# Mutating a minibinder against a Bacteroidota response regulatory domain

Our target is a response regulatory domain-containing protein from Bacteroidota.

Target sequence: MTASTLQAKKTKKVLIIEDEGDMCLLLNIILTGKEMELEHVKNLSAAKEYLKEHQPEVVLLDNKLPDGFGVDFISYIKANYPSIKIIMISGFDISAKDVALDNGADIFLEKPFTKNQLYQSITGLLHN

Starting binder: SVEDQSPEERAALEQRAFEEYLAHFIREGSKEANLKEVRSQARFLLKNETDVLHRIMYSGLIKAINEYLAILAAAQ

Predicted complex (target, then binder):
Amino acid sequence: MTASTLQAKKTKKVLIIEDEGDMCLLLNIILTGKEMELEHVKNLSAAKEYLKEHQPEVVLLDNKLPDGFGVDFISYIKANYPSIKIIMISGFDISAKDVALDNGADIFLEKPFTKNQLYQSITGLLHN
Amino acid sequence: SVEDQSPEERAALEQRAFEEYLAHFIREGSKEANLKEVRSQARFLLKNETDVLHRIMYSGLIKAINEYLAILAAAQ
């Protein structure tokens, strides 16, 4: 039995891809008191580097990022990390929703959202 | 015996400390447009929130954003 097998963690890992820390700060406030490990990267390039070394269960993905659009990154995640669940968070845009879901997003969460919508979206995608 | 602080006084001190932390965070790198979007989301959450801790944190965030935006507006 290897040490990695004995160290299997039950912590829910969530990666937030959002270009400013302010929305990430609000997301941390909303999820206060929940047993989740939240990490934040500010652009798609940083997300690619993070995913090489870490296996989040859920990605919260904003569409407008400084180095590209989140909808285009959905296909990259699904091709390279098919077990990762993806929540696209965006303002109202019917064409962005359709593209995100066609590219493999599991949930499209429209702003503004409630605490329960966010929490239930994340927990509904986890293995319980 | 002496009660040092009432629960209300301790809650007020904790909220003030949280608000000062947020003001410091926002001044160090936040952009006005993103702050307005986050404020709009936080106001939406506050209207529907019944949990005291979350209400304190949303209102503290909104207050910190409003104070910084007022500083920016006064500098124009």

Every structure and outcome here comes from computation, not from experiment.

## Trial 1: E37Y

It would seem that E37Y leaves predicted affinity far lower than in the starting design, our current lead. On the binder's second helix, E37 forms a salt bridge with target K111. With tyrosine there, the binder cannot be placed reliably. The charge is gone, but the trouble may well be fitting in a bulky ring.

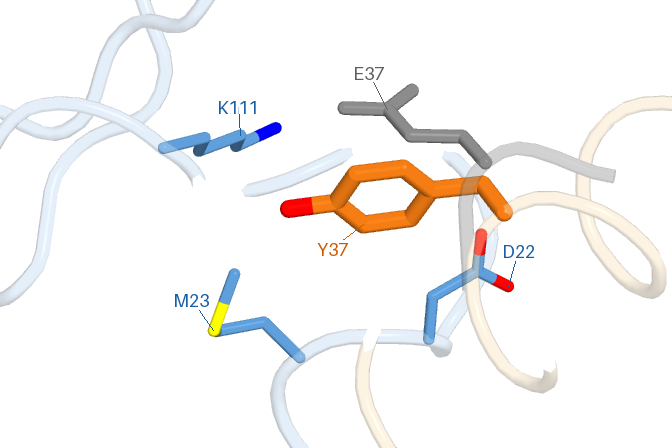
E37Y beside target D22, M23 and K111, with the old side chain gray, the new one orange and target residues blue. The close-ups each come from a single predicted structure, whose polar contacts are dashed; the discussion ignores those that don't recur across predictions.

## Trial 2: L45M

Following L45M, the complex shows severely impaired binding in the prediction. Binder L45, also on helix 2, rests against target L26, I30, T114 and K115. Methionine gives no trustworthy arrangement to inspect. Both side chains are hydrophobic, so perhaps this spot prefers leucine's compact, branched shape.

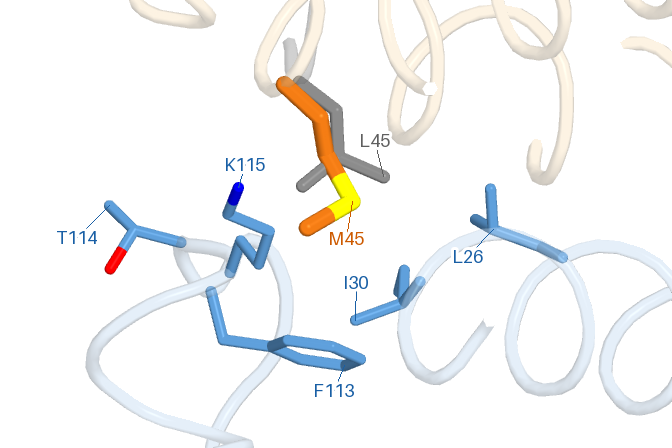
L45M with target L26, I30, F113, T114 and K115.

## Trial 3: Q41L

We assess Q41L, and the computed verdict is detrimental. From helix 2, Q41 touches target L26, P112 and F113 and hydrogen-bonds to the F113 backbone. The variant's position is uncertain, but a leucine side chain cannot make that bond and may add too little packing in return.

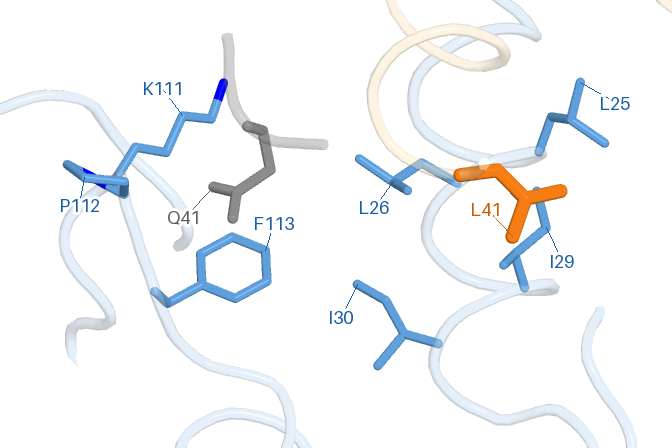
Q41L laid onto the earlier pose, with target L25, L26, I29, I30, K111, P112 and F113.

## Trial 4: L35Y

L35Y appears to leave predicted affinity much lower. Binder L35 lies on helix 2 against target D22, and the tyrosine variant finds no convincing way to dock. A large ring might crowd that aspartate, though we can only infer this.

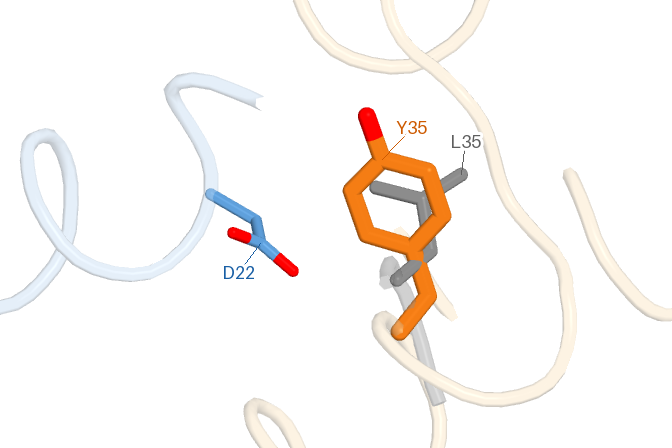
L35Y next to target D22.

## Trial 5: Q41F

Following Q41F, the modelled complex shows greatly improved binding, and this becomes the current lead. Phenylalanine gives up the hydrogen bond to the target's F113 backbone, keeps contact with L26, P112 and F113, and also reaches M23 and K111. A broad ring plausibly covers this largely nonpolar patch in a way leucine cannot.

Elsewhere, binder E37 now meets target M23, and binder H54 bonds to the backbone of target T32. Binder K31 and L45 stop packing against target E20 and K115, respectively.

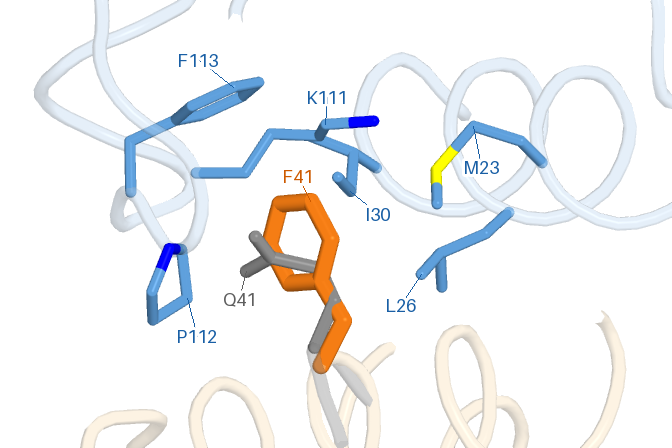
Q41F among target M23, L26, I30, K111, P112 and F113.

## Trial 6: D51I

For D51I, the predicted verdict is strongly detrimental. D51 sits in a binder loop and only grazes target K115, and the isoleucine variant has no dependable placement. So little contact doesn't explain the loss. Aspartate often stabilizes turns, so the loop's own shape may be at stake.

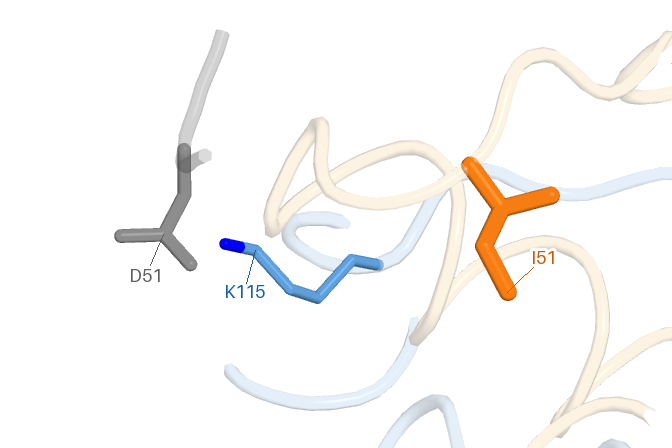
D51I superimposed on the earlier pose, near target K115.

## Trial 7: N34Y, V38A, L45R and Y58H

It would seem that N34Y, V38A, L45R and Y58H together leave computed affinity far lower. On binder helix 2, N34 hydrogen-bonds to target E20, V38 covers target D22, M23 and L26, and L45 meets target L26, I30 and T114. Y58, on helix 3, lies against target L26 and I29.

We have no reliable view of the new contacts. Three mutations shrink a side chain or add polarity around target L26, which could spoil its hydrophobic surroundings, but we cannot single one out.

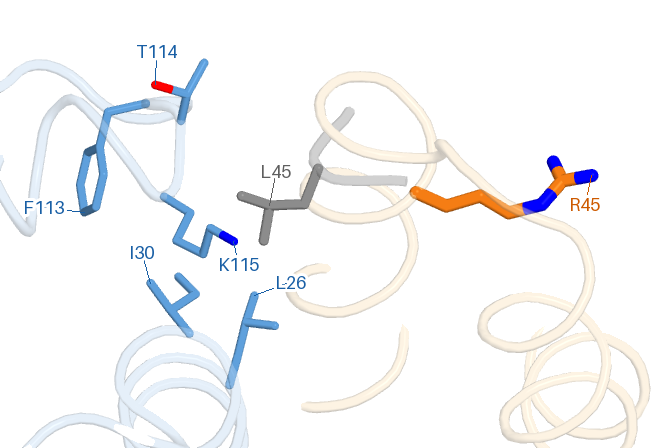
L45R laid onto the earlier pose, with target L26, I30, F113, T114 and K115.

## Trial 8: F25N, A42L, F44Y and H54E

Following F25N, A42L, F44Y and H54E, predicted binding is badly impaired. In the current lead, F25 on helix 1 contacts target G21 and L25. On helix 2, A42 skims target L26, while F44 lies along target P112, F113 and T114. H54, on helix 3, hydrogen-bonds to target Y119 and the backbone of I29, I30 and T32.

The variant's docking is unresolved. Glutamate cannot donate hydrogen bonds as histidine does, and asparagine offers little hydrophobic surface, but any of the four could contribute.

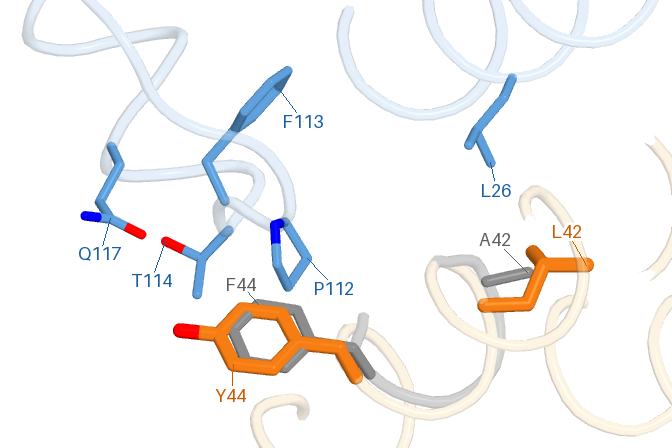
F44Y and A42L with target L26, P112, F113, T114 and Q117.

## Trial 9: L35A

We assess L35A, and the predicted verdict is beneficial, so it joins Q41F in the current lead. Where leucine pressed against target D22, alanine hardly reaches it. Contacts also shift along binder helix 1: Y21 picks up target L25 and I29, and H24 picks up target G21, while L22 leaves target L25 and F25 leaves target G21. Remember how tyrosine fared here. A small residue may give the neighboring helix room to settle.

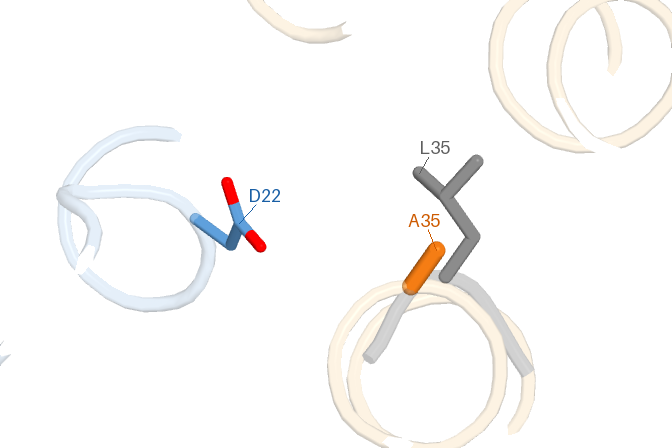
L35A next to target D22.

## Trial 10: F25L, E28W, F44K and M57V

F25L, E28W, F44K and M57V appear to leave modelled affinity much lower. On helix 1, F25 touches target D22 and L25, and E28 forms a salt bridge with target K42. Binder F44 covers the target's P112 to T114 loop, and M57 on helix 3 meets target I29 and T32.

No clear bound arrangement emerges. Placing a charge where a ring lay against the loop is one plausible cost, alongside the lost salt bridge and two smaller hydrophobic side chains.

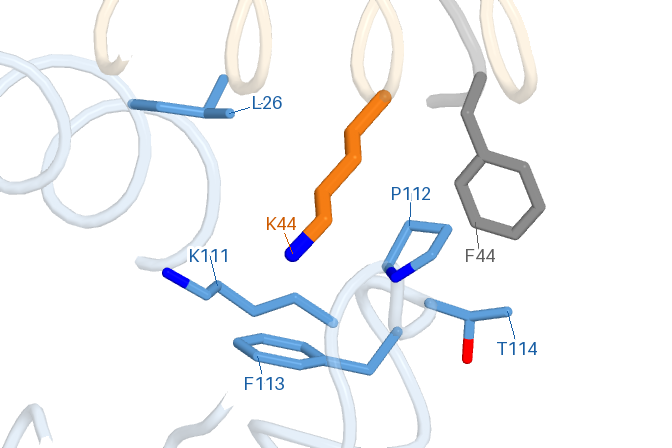
F44K overlaid on the earlier pose, with target L26, K111, P112, F113 and T114.

## Trial 11: Y58F

Following Y58F, the complex shows sharply impaired binding in the prediction. Binder Y58 leans on target L26 and I29, and the variant cannot be positioned with confidence. Phenylalanine lacks only the hydroxyl and ought to suit those neighbors, so the contacts leave this result unexplained.

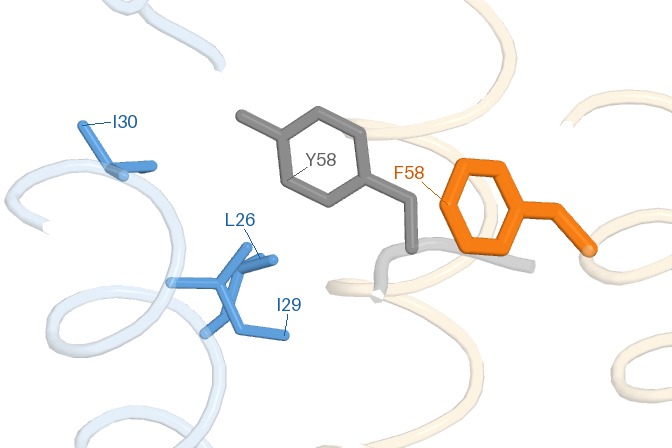
Y58F laid onto the earlier pose, with target L26, I29 and I30.

## Trial 12: E28N

For E28N, the computed verdict is strongly detrimental. The shorter, neutral asparagine loses the salt bridge to target K42 and finds no lasting partner. Binder H24 also loses target G21, and binder K31 loses its backbone hydrogen bond to target E20. In this setting, the mutation seems to loosen the end of helix 1 without compensation.

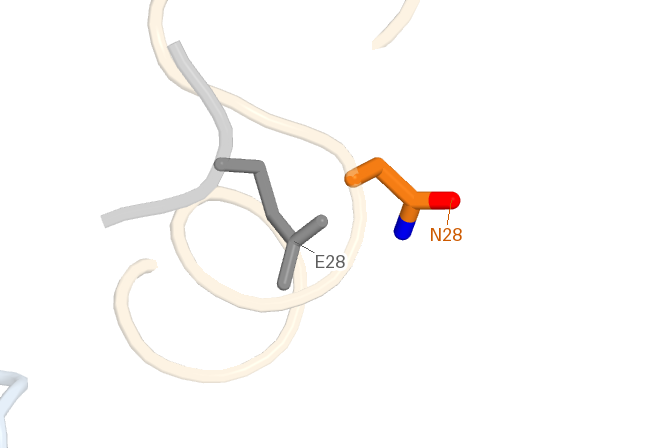
E28N with the old binder laid onto the new pose and no target residue close enough to draw.

## Trial 13: D4N, H24F, E28N and G60A

It would seem that D4N, H24F, E28N and G60A leave predicted affinity higher, and all four enter the current lead. Binder F24 keeps histidine's contacts with target G21 and L25 but drops its hydrogen bond to D22. Binder N28 gives up target K42 and now bonds to that same D22.

Perhaps the ring suits the nonpolar surface while freeing the aspartate for asparagine, which would explain why E28N fares differently alone. Binder positions 4, in a loop, and 60, on helix 3, make no stable target contact before or after, yet they could matter too, since alanine favors helices.

Meanwhile, binder E49 gains packing against target K115, binder K31 lets go of target E20, and binder Y58 leaves target L26.

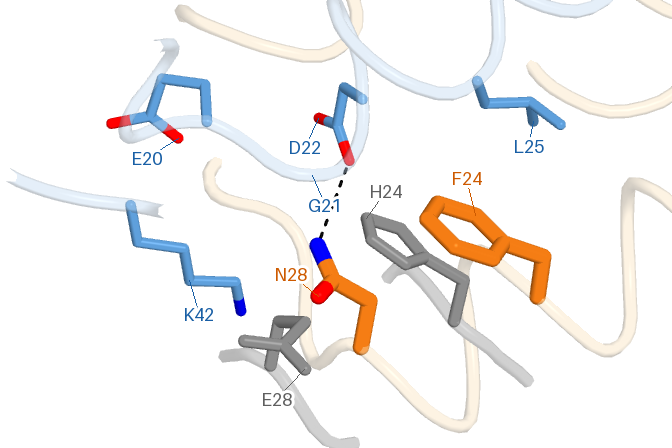
H24F and E28N with target E20, G21, D22, L25 and K42.

## Trial 14: F24V, A42K, F44V and L61F

Following F24V, A42K, F44V and L61F, computed binding is far weaker. The valines remove rings from two target patches, G21 with L25 and the P112 to T114 loop. Binder A42, which brushes target L26, becomes long and charged, and L61 on helix 3 grows beside target I29. Lost coverage and crowding are both possible, but the modelled complex is too uncertain to decide.

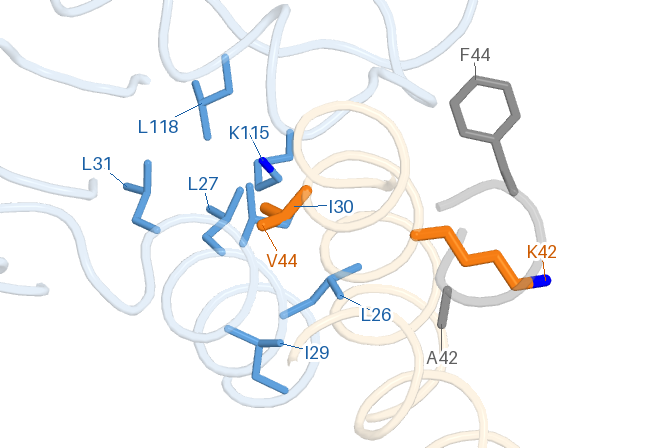
F44V and A42K laid onto the earlier pose, with target L26, L27, I29, I30, L31, K115 and L118.

## Trial 15: Y21Q, F24R, L45M and E49D

We assess Y21Q, F24R, L45M and E49D together, and the predicted verdict is heavily detrimental. Binder Y21 and F24 cover target G21, L25 and I29 between them, whereas their polar replacements hold on to nothing. Binder M45 keeps target I30 and T114 but trades L26 for K115. In the binder's loop, D49 preserves the salt bridge to target K115.

Some packing appears elsewhere, but hydrogen bonds vanish from binder N28 to target D22 and from binder H54 to target I30. Losing the aromatic pair is a likely cost, although L45M also fared poorly alone.

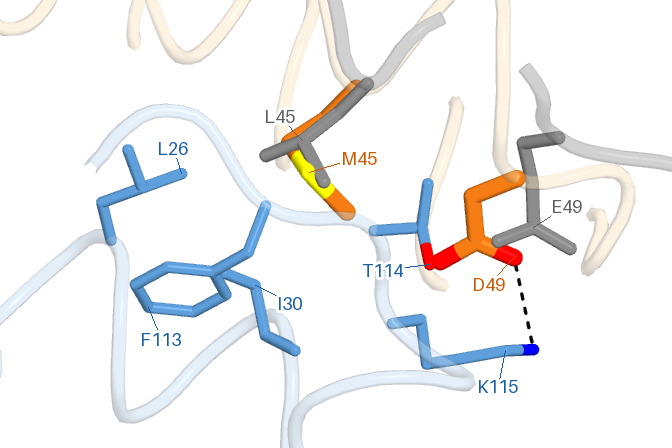
L45M and E49D with target L26, I30, F113, T114 and K115.

## Trial 16: S30H, N34R, E49Y and H54Y

S30H, N34R, E49Y and H54Y appear to leave expected affinity far lower. In a binder loop, H30 keeps serine's hydrogen bond to target D22. Binder R34 exchanges a hydrogen bond to target E20 for salt bridges with E18 and D22, but brings its positive charge near target K111.

Binder Y49 replaces the salt bridge to target K115 with a backbone hydrogen bond. Binder Y54 still bonds to target T32 but no longer to I30. Binder F25 and N28 lose their contacts as well, so the new salt bridges apparently cannot repay the combined disruption.

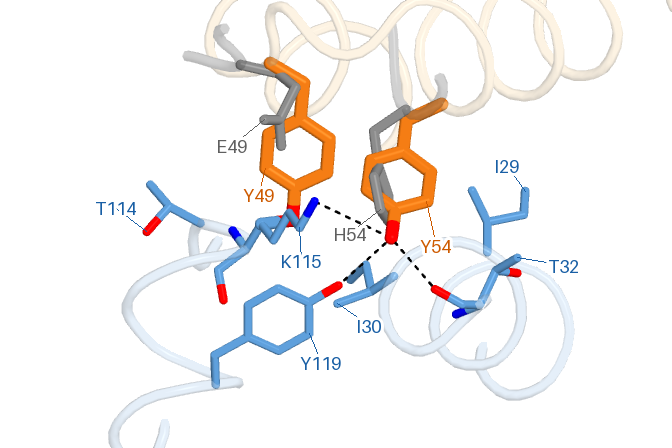
H54Y and E49Y with target I29, I30, T32, T114, K115 and Y119.

## Trial 17: K31R, F44S, M57H and Y58I

Following K31R, F44S, M57H and Y58I, the modelled complex shows greatly impaired binding. Where binder K31 only grazed target D22 from its loop, arginine forms a salt bridge with E20. But binder S44 scarcely reaches the target loop that phenylalanine covered, H57 keeps target I29 while losing T32, and I58 only skims target I29 and its neighbors. Binder A42 and L61 do gain target L26. Still, the lost aromatic packing may outweigh these gains.

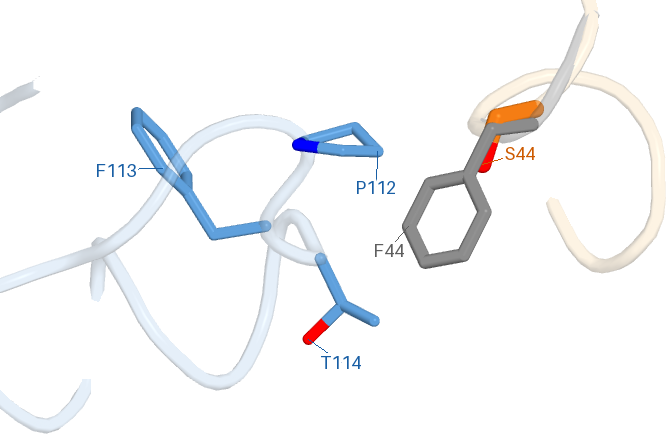
F44S beside target P112, F113 and T114.

## Trial 18: E37Q

For E37Q, the predicted verdict is essentially inconsequential, and the current lead stays. Glutamine loses the salt bridge to target K111 and makes no persistent contact in its place. That bridge therefore looks dispensable here, suggesting that tyrosine's earlier problem had more to do with its ring than with the missing charge.

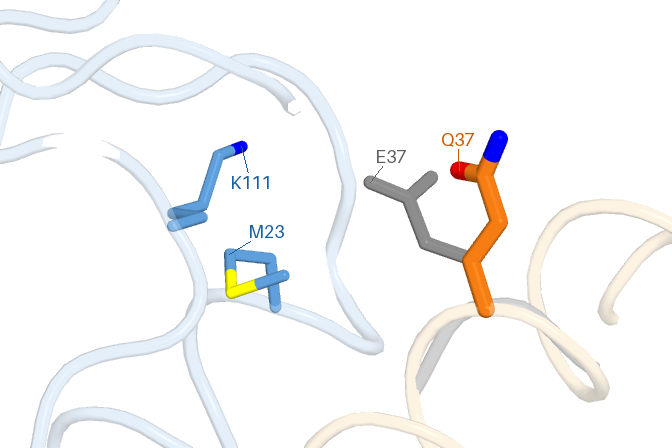
E37Q with target M23 and K111.

## What this target wants from a binder

The best design comes from trial 13. It carries D4N, H24F, E28N, L35A, Q41F and G60A, and is predicted to bind far better than the start, with a confidently modelled interface.

Final binder: SVENQSPEERAALEQRAFEEYLAFFIRNGSKEANAKEVRSFARFLLKNETDVLHRIMYSALIKAINEYLAILAAAQ

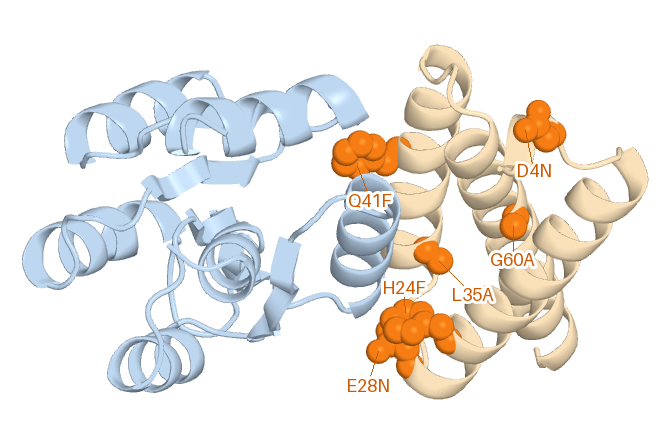
The whole final complex, with the target pale blue, the binder pale orange and side chains that differ from the start as orange spheres.

The predictions favor hydrophobic coverage of the target helix bearing M23, L25, L26, I29 and I30, and of its P112 to T114 loop. On the binder, single mutations make the clearest case for phenylalanine at 41, a small residue at 35, leucine at 45 and tyrosine at 58. Grouped mutations suggest, less firmly, keeping aromatic rings at 21, 24, 25 and 44, with V38, M57 and L61 completing the surface.

Around that core, the favored design uses polar side chains: N28 and S30 for target D22, N34 for target E20, E49 for target K115, and H54 for the target backbone at I30 and T32. Binder N28 is favored only alongside its companion mutations, while position 37 accepts glutamate or glutamine.

The predictions argue against tyrosine at binder positions 35 and 37, isoleucine at loop position 51, and giving up aromatic packing, even when a new salt bridge comes with the change.